This site asks a binder to handle two kinds of chemistry at once: a surface crowded with arginine and lysine, and hydrophobic side chains that need nonpolar cover. The target is a FeoA-like domain-containing protein from Marispirochaeta, and the binder is an antibody Fv. All structures and outcomes here are computer predictions, with nothing measured.

Target: MRHSDGNTMMTLRTPADLRTGRSCRVSALGKGRSFRARMVSLGIRPGAILTVVGGHGAGPRLLQVGPQRVMIGAEMVRHIFVTEEPYNE

Starting Fv: VH: QVQLQQSGSELVRPGASVKLSCKASGYTFTYGDMHWVKQRPGQGLEWIGTIDPRSGYTYYDEKFKNKATLTVDTSSSTAFMQLSSLTSEDSAVYFCTRIPLPFLEQYYIMYWGQGTLVTVSA VL: QAVVTQESALTTSPGETVTLTCRSSTGAVADDYTVNWVQEKPDHFFTGLIGDEDKRTPGVPARFSGSLIGHKAALTITGAQTEDESVYFCALESDDFLVFGGGTKLTVL

Predicted starting complex, target first:
Amino acid sequence: MRHSDGNTMMTLRTPADLRTGRSCRVSALGKGRSFRARMVSLGIRPGAILTVVGGHGAGPRLLQVGPQRVMIGAEMVRHIFVTEEPYNE
Amino acid sequence: QVQLQQSGSELVRPGASVKLSCKASGYTFTYGDMHWVKQRPGQGLEWIGTIDPRSGYTYYDEKFKNKATLTVDTSSSTAFMQLSSLTSEDSAVYFCTRIPLPFLEQYYIMYWGQGTLVTVSA
Amino acid sequence: QAVVTQESALTTSPGETVTLTCRSSTGAVADDYTVNWVQEKPDHFFTGLIGDEDKRTPGVPARFSGSLIGHKAALTITGAQTEDESVYFCALESDDFLVFGGGTKLTVL
């Protein structure tokens, strides 16, 4: 599926761009095949719902993925692309 | 149509600094990392470091942590590498290179700049 | 840090199939890395051939293919041509860095 080419597609968001307590939907995974397979094994795949449980600044993020919580390092989190879910999920 | 256009050759003296540029076009500059690579004559390729143009995140090979500084200017779609305290060991061709985001760009291969020759000579 | 090993040199003839390999000292290449292949032509002209292990982009000749063979990555040229005489590097992509192989000089006689 192709993202829009218009101005609305100029900025991609990651879980690091959301405040604690916010939910988001994975729209895509960056990097190469190895990274994508590892994220999928944690339940982080296109369409998955993630909730930011902890973390801030340049550090790692603790994410709720279904029934489990996973810690994602700062270097990895910047390759999980998301759209923010409505505030009152 | 992706192009990485690098700045011209540099002839510099030992102890000086130089700032190399890499202007990107043909893709959205903030989509994906920019890497920098060193090639000495007759040698293979050494990865120097990575910068994420969106966040400014950098990561360097240990050998280059105190040699190279990576920055970007997103308004001009340009990545920069500053090399400090130059010695003859820094004489090399330097490249910028990127790997596209497969879900957005439909291209998978690495794209390379044409290289910038840096010659450090007394 | 992984050491990435390629054949230093290979010789083939026009029309023959040749396979270049890329091995990581840390184990099976695909476990830790995404494989990319790059061609260096004279005077430091680098161009990507294969990304994401086995993907070509339009403009890359179909005779180039990427694959995994056991624990190694492989670049296969099916029906080599004289213009394929070049140095070929594998570039192994991790989360935040690249590791290059030493390069394979391919001679086509």

H: and L: mark the heavy and light chains, target residues have no prefix, and numbering is sequential along each chain. Each mutant is built on and compared with the incumbent, the best design so far.

L:Tyr33Ser + L:Lys55Asn outperforms the starting design in silico by a wide margin. In CDR-L1, the tyrosine only grazes Ser34, while the serine hydrogen-bonds to it through its own backbone. In CDR-L2, the neutral asparagine makes no lasting contact but removes a positive charge beside Arg33, with which L:Asp52 now forms a salt bridge. Relieved repulsion is a plausible reason, though either substitution could be responsible. Both carry forward.

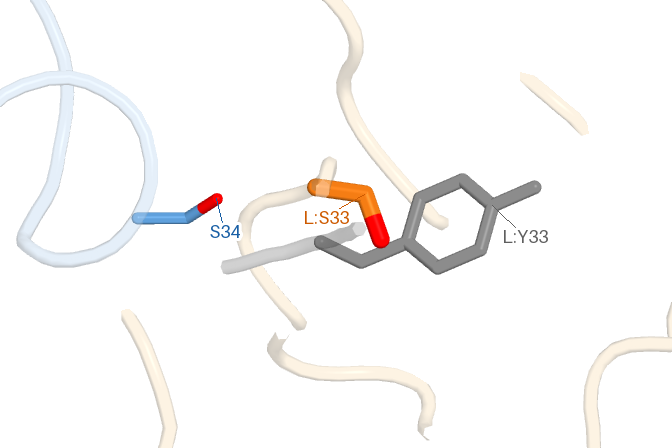
L:Tyr33Ser beside Ser34, with the old side chain gray, the new one orange and target residues blue. These views use one predicted model apiece and draw its polar contacts as dashes; the discussion ignores those that don't recur across predictions.

H:Tyr31Leu + H:Asp33Asn, both in CDR-H1, underperforms badly in silico. The tyrosine lies against Met10 and Leu12 and hydrogen-bonds to the Met10 backbone; leucine keeps only Leu12. Neutralizing the aspartate loses its salt bridges to Lys31 and Arg78. The pose shifts, and H:Asp52 loses Arg78 too.

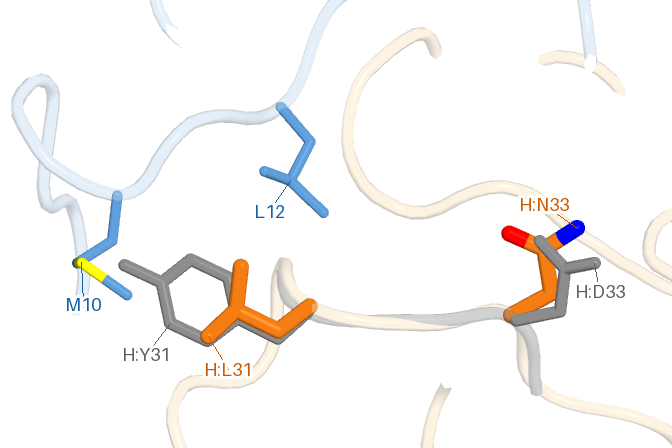
H:Tyr31Leu + H:Asp33Asn near Met10 and Leu12, with the old binder overlaid on the new pose.

With H:Tyr31Leu + H:Phe103Tyr, the Fv heavily underperforms in silico. It cannot be placed reliably, so only the old contacts offer clues. Besides removing the tyrosine at Met10, it alters the CDR-H3 ring that nestles among Leu12, Ala28, Leu29, Gly30 and Phe81, where an added hydroxyl may lack room or a partner.

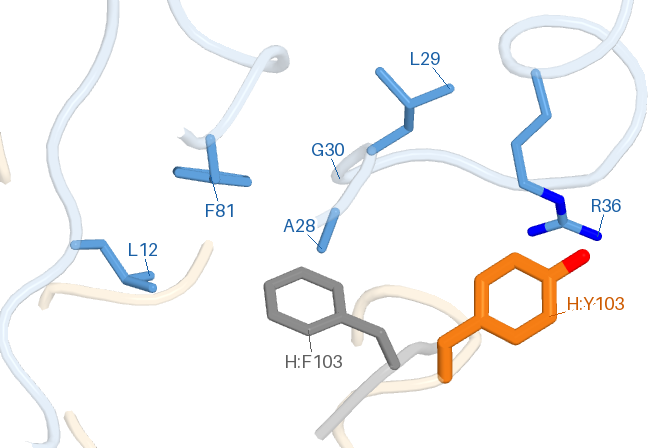
H:Phe103Tyr overlaid on the earlier pose, among Leu12, Ala28, Leu29 and Phe81.

H:Arg54Lys + L:Asp52Gln also underperforms severely in silico, and its position is uncertain. The CDR-H2 arginine touches Leu12 and pairs with Asp17; lysine keeps the charge but lacks the broad guanidinium group. The aspartate bridges Arg33 and Arg36 and hydrogen-bonds to the Arg33 backbone, and neutral glutamine cannot replace those salt bridges.

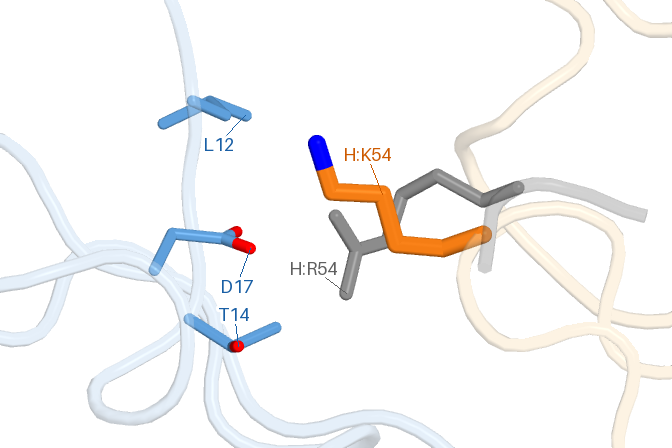
H:Arg54Lys with Leu12, Thr14 and Asp17.

H:Tyr31Gly + L:Ser33Ala underperforms the incumbent in silico by a long way, with no dependable pose. Glycine leaves no side chain to cover Met10 and Leu12. The serine reaches Ser34 through its backbone, which alanine retains, so the missing ring is the likelier culprit, though this pairing cannot prove it.

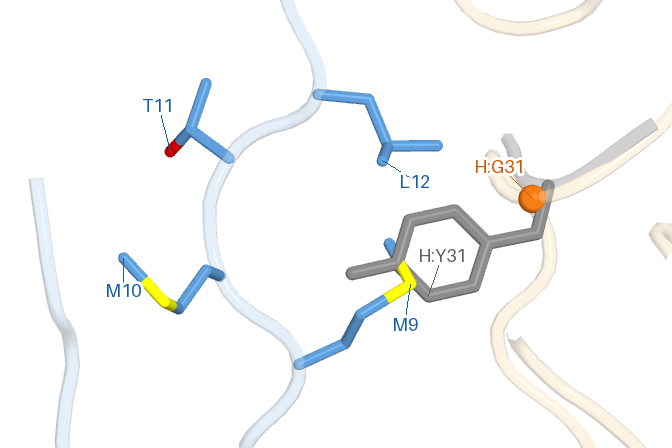
H:Tyr31Gly next to Met9, Met10 and Leu12.

In CDR-H3, H:Pro102Phe + H:Leu104Gln greatly underperforms in silico. Proline rests against Lys31, whereas phenylalanine meets Arg36, and the neighboring H:Phe103 loses Gly30. Leucine and glutamine alike only brush Leu12. The proline may help hold the loop in shape.

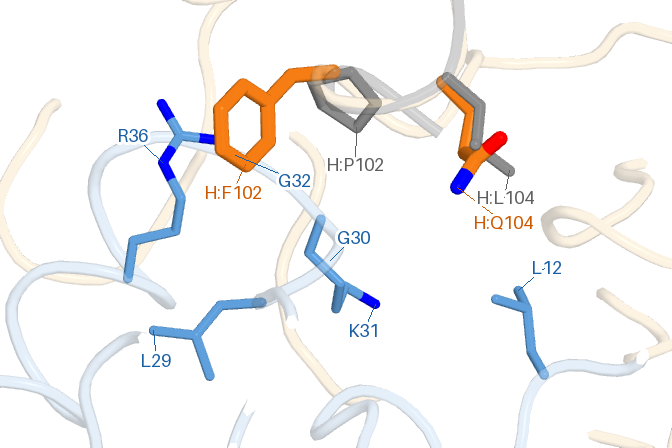
H:Pro102Phe + H:Leu104Gln near Leu12, Gly30, Lys31 and Arg36.

L:Asp32Thr + L:Asp96Pro strongly underperforms in silico and yields no trustworthy complex. L:Asp32 only skims Ser34 and Arg38. L:Asp96, in CDR-L3, sits close to the like-charged Glu75 but also pairs with Arg78. Any relief of repulsion may be outweighed by losing acids beside a basic surface, or by proline constraining the backbone.

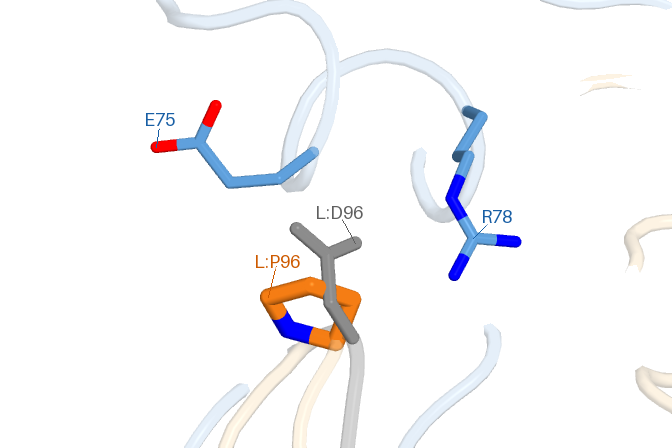
L:Asp96Pro overlaid on the earlier pose, beside Glu75 and Arg78.

Combining H:Pro102Phe + H:Phe103Tyr gives a mutant that far underperforms in silico. Its placement is unresolved. Both substitutions have appeared with other partners, and together they presumably disturb the proline's contact with Lys31 and the adjacent ring's hydrophobic seat.

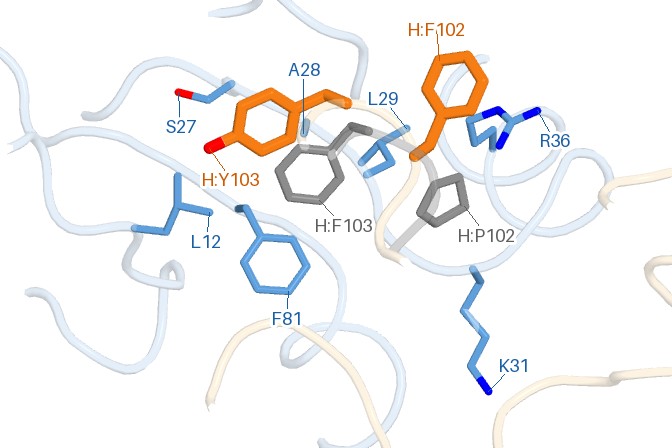
H:Pro102Phe + H:Phe103Tyr with Leu12, Lys31, Arg36 and Phe81.

H:Asp52Trp + L:Asp52Tyr underperforms sharply in silico, again without a reliable pose. The heavy-chain aspartate pairs with Arg78, and the light-chain one with Arg33 and Arg36. Aromatic rings can stack on arginine, but here they cancel those salt bridges and probably add too much bulk.

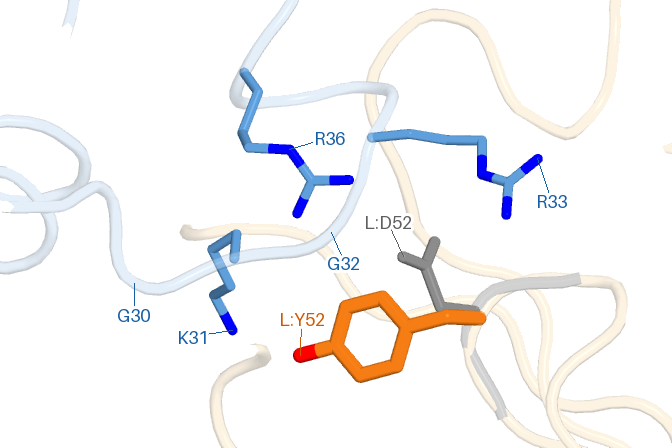
L:Asp52Tyr overlaid on the earlier pose, near Gly32, Arg33 and Arg36.

For H:Leu104Met + L:Asp52Tyr, the in silico result is again large underperformance, with no clear placement. Methionine is a mild change for a leucine that hardly reaches Leu12, so suspicion falls mainly on losing the carboxylate at Arg33 and Arg36.

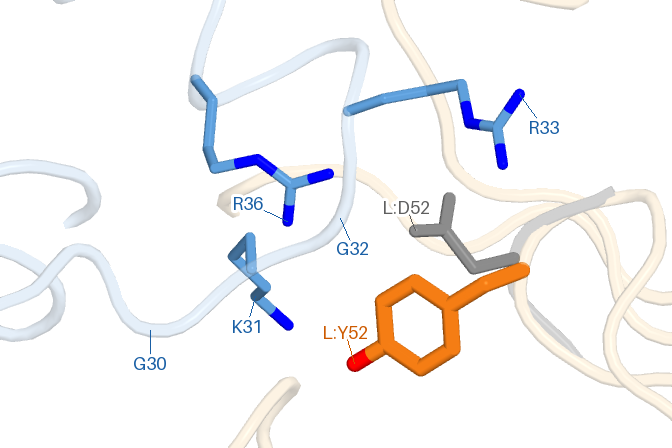
L:Asp52Tyr, from the mutant with H:Leu104Met, overlaid near Arg33 and Arg36.

H:Thr50Pro + H:Pro102Lys falls far behind, underperforming in silico with an uncertain pose. The threonine has only a glancing contact with Arg78, but proline could distort the start of CDR-H2. Lysine replaces the proline beside Lys31, potentially loosening CDR-H3 and adding repulsion.

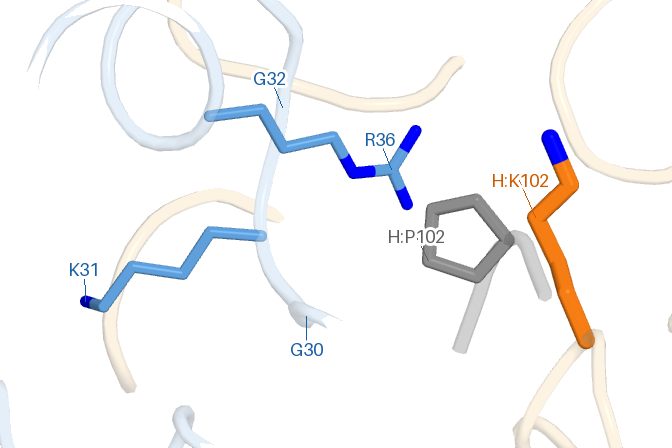
H:Pro102Lys near Gly30, Lys31 and Arg36.

H:Ser55Asp + L:Leu98Met substantially outperforms the incumbent in silico. The CDR-H2 serine has no stable contact, while aspartate forms a salt bridge with Arg78. Nearby, H:Asp33 trades Arg78 for a hydrogen bond to His79, H:Tyr57 gains Ala58, and H:Arg54 comes close to the like-charged Arg78. Neither residue at L:98 steadily touches the target, so the new salt bridge is the more obvious explanation, although it is not tested alone. This mutant becomes the incumbent.

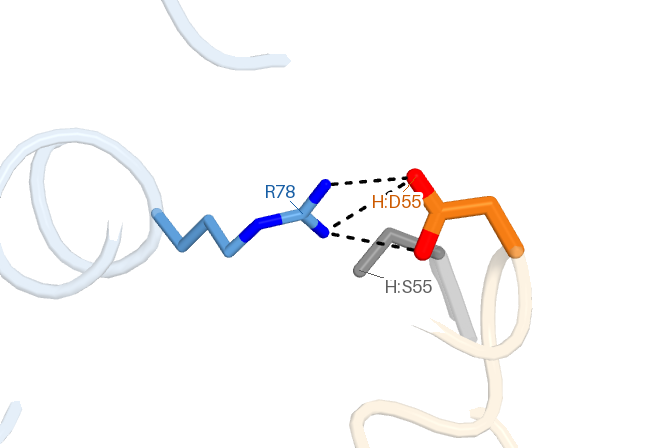
H:Ser55Asp with Arg78.

H:Arg54Trp + L:Ser33Ile underperforms this incumbent dramatically in silico and has no settled pose. Tryptophan removes the repulsion with Arg78, but gives up the arginine's salt bridge to Asp17 and probably its hydrogen bond to the Leu12 backbone. Isoleucine adds branched bulk where the serine now only grazes Ser34.

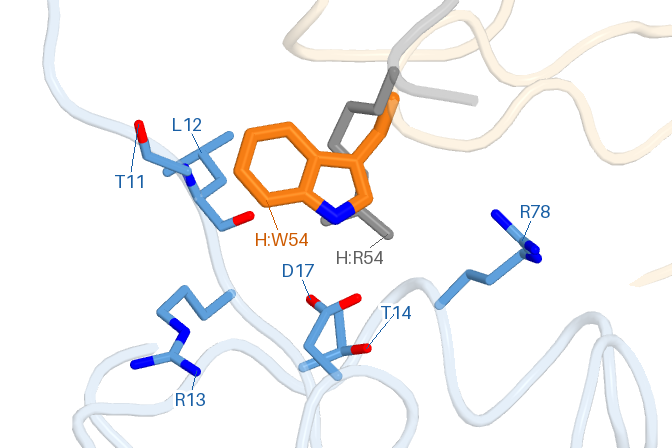
H:Arg54Trp overlaid on the earlier pose, with Leu12, Asp17 and Arg78.

Modest as it looks, L:Ser33Val + L:Thr34Ser underperforms steeply in silico and cannot be positioned with confidence. The threonine sits against Gly32 and hydrogen-bonds to its backbone; serine keeps the hydroxyl but loses the methyl. Valine might crowd the loop near Ser34. These contacts do not readily explain so large a drop.

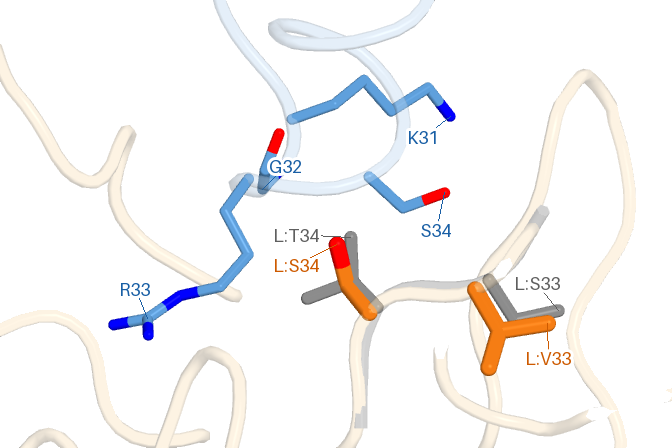
L:Ser33Val + L:Thr34Ser overlaid on the earlier pose, along Gly32, Arg33 and Ser34.

H:Arg54Glu + H:Tyr59Arg massively underperforms in silico, leaving the pose in doubt. Glutamate might suit Arg78, but it would face Asp17 with a like charge. The new arginine could in principle pair with Glu75, which the tyrosine leans on, yet any such benefit is evidently insufficient.

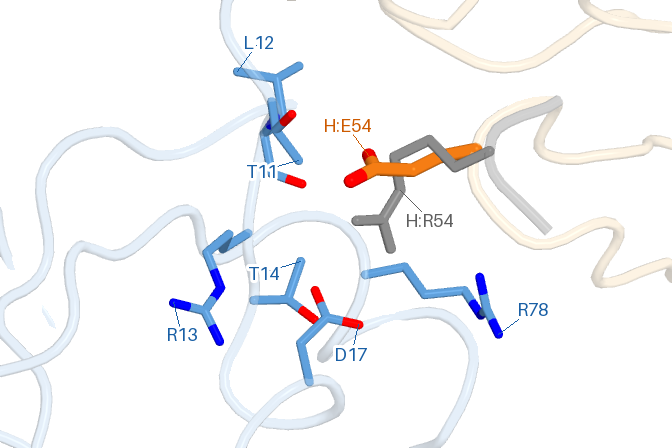
H:Arg54Glu overlaid on the earlier pose, with Leu12, Asp17 and Arg78.

H:Tyr31Lys + L:Asp52Gly underperforms by a wide margin in silico and adopts a different pose. Lysine still touches Met10 but loses Leu12 and the hydrogen bond. Glycine makes a backbone-to-backbone hydrogen bond with Gly32, but the salt bridges to Arg33 and Arg36 are gone.

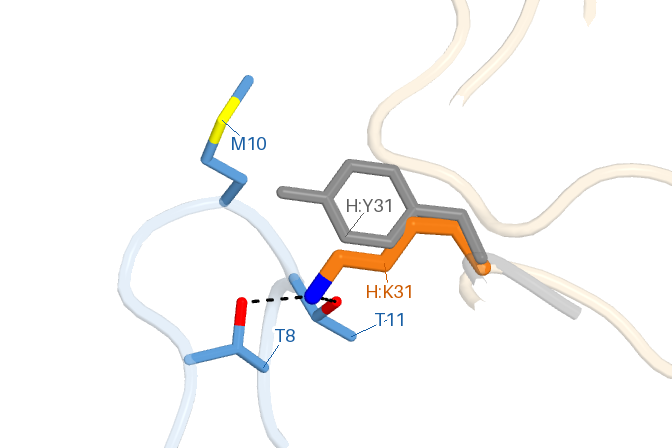
H:Tyr31Lys near Thr8, Met10 and Thr11, with the old binder overlaid on the new pose.

The best design overall carries L:Tyr33Ser + L:Lys55Asn + H:Ser55Asp + L:Leu98Met. It far outperforms the start in silico, and its interface is predicted with confidence.

Final Fv: VH: QVQLQQSGSELVRPGASVKLSCKASGYTFTYGDMHWVKQRPGQGLEWIGTIDPRDGYTYYDEKFKNKATLTVDTSSSTAFMQLSSLTSEDSAVYFCTRIPLPFLEQYYIMYWGQGTLVTVSA VL: QAVVTQESALTTSPGETVTLTCRSSTGAVADDSTVNWVQEKPDHFFTGLIGDEDNRTPGVPARFSGSLIGHKAALTITGAQTEDESVYFCALESDDFMVFGGGTKLTVL

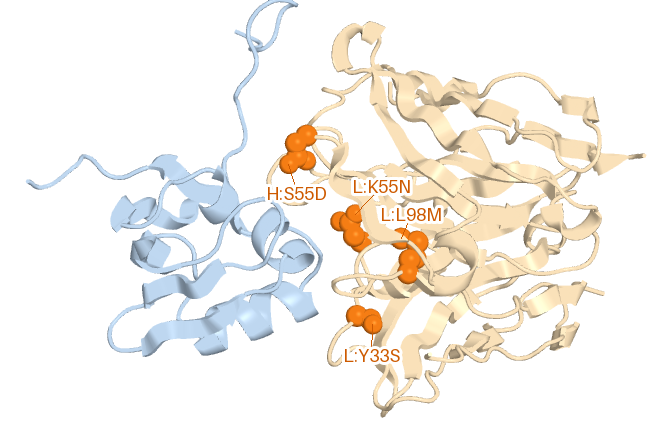
The whole final complex, with the target pale blue, the binder pale orange and side chains that differ from the start as orange spheres.

The predictions favor carboxylates facing the target's basic residues: L:Asp52, L:Glu53 and L:Asp54 around Arg33, with L:Asp52 also reaching Arg36; L:Glu93 at Lys31; L:Asp95 at Arg38; and H:Asp52 and H:Asp55 at Arg78. H:Arg54 supplies the opposite charge for Asp17. The hydrophobic patches appear to suit H:Tyr31 over Met10 and Leu12, and H:Phe103 among Leu12, Ala28, Leu29 and Phe81, supported by H:Leu101 and H:Pro102. Along Gly32 to Ser34, the preferred CDR-L1 has serine at L:33 and threonine at L:34.

They disfavor a positive charge beside Arg33, removing paired acids, replacing H:Arg54 or H:Pro102, stripping the H:Tyr31 ring and adding a hydroxyl to H:Phe103. Because every mutant changes two positions, these preferences for individual residues remain inferences.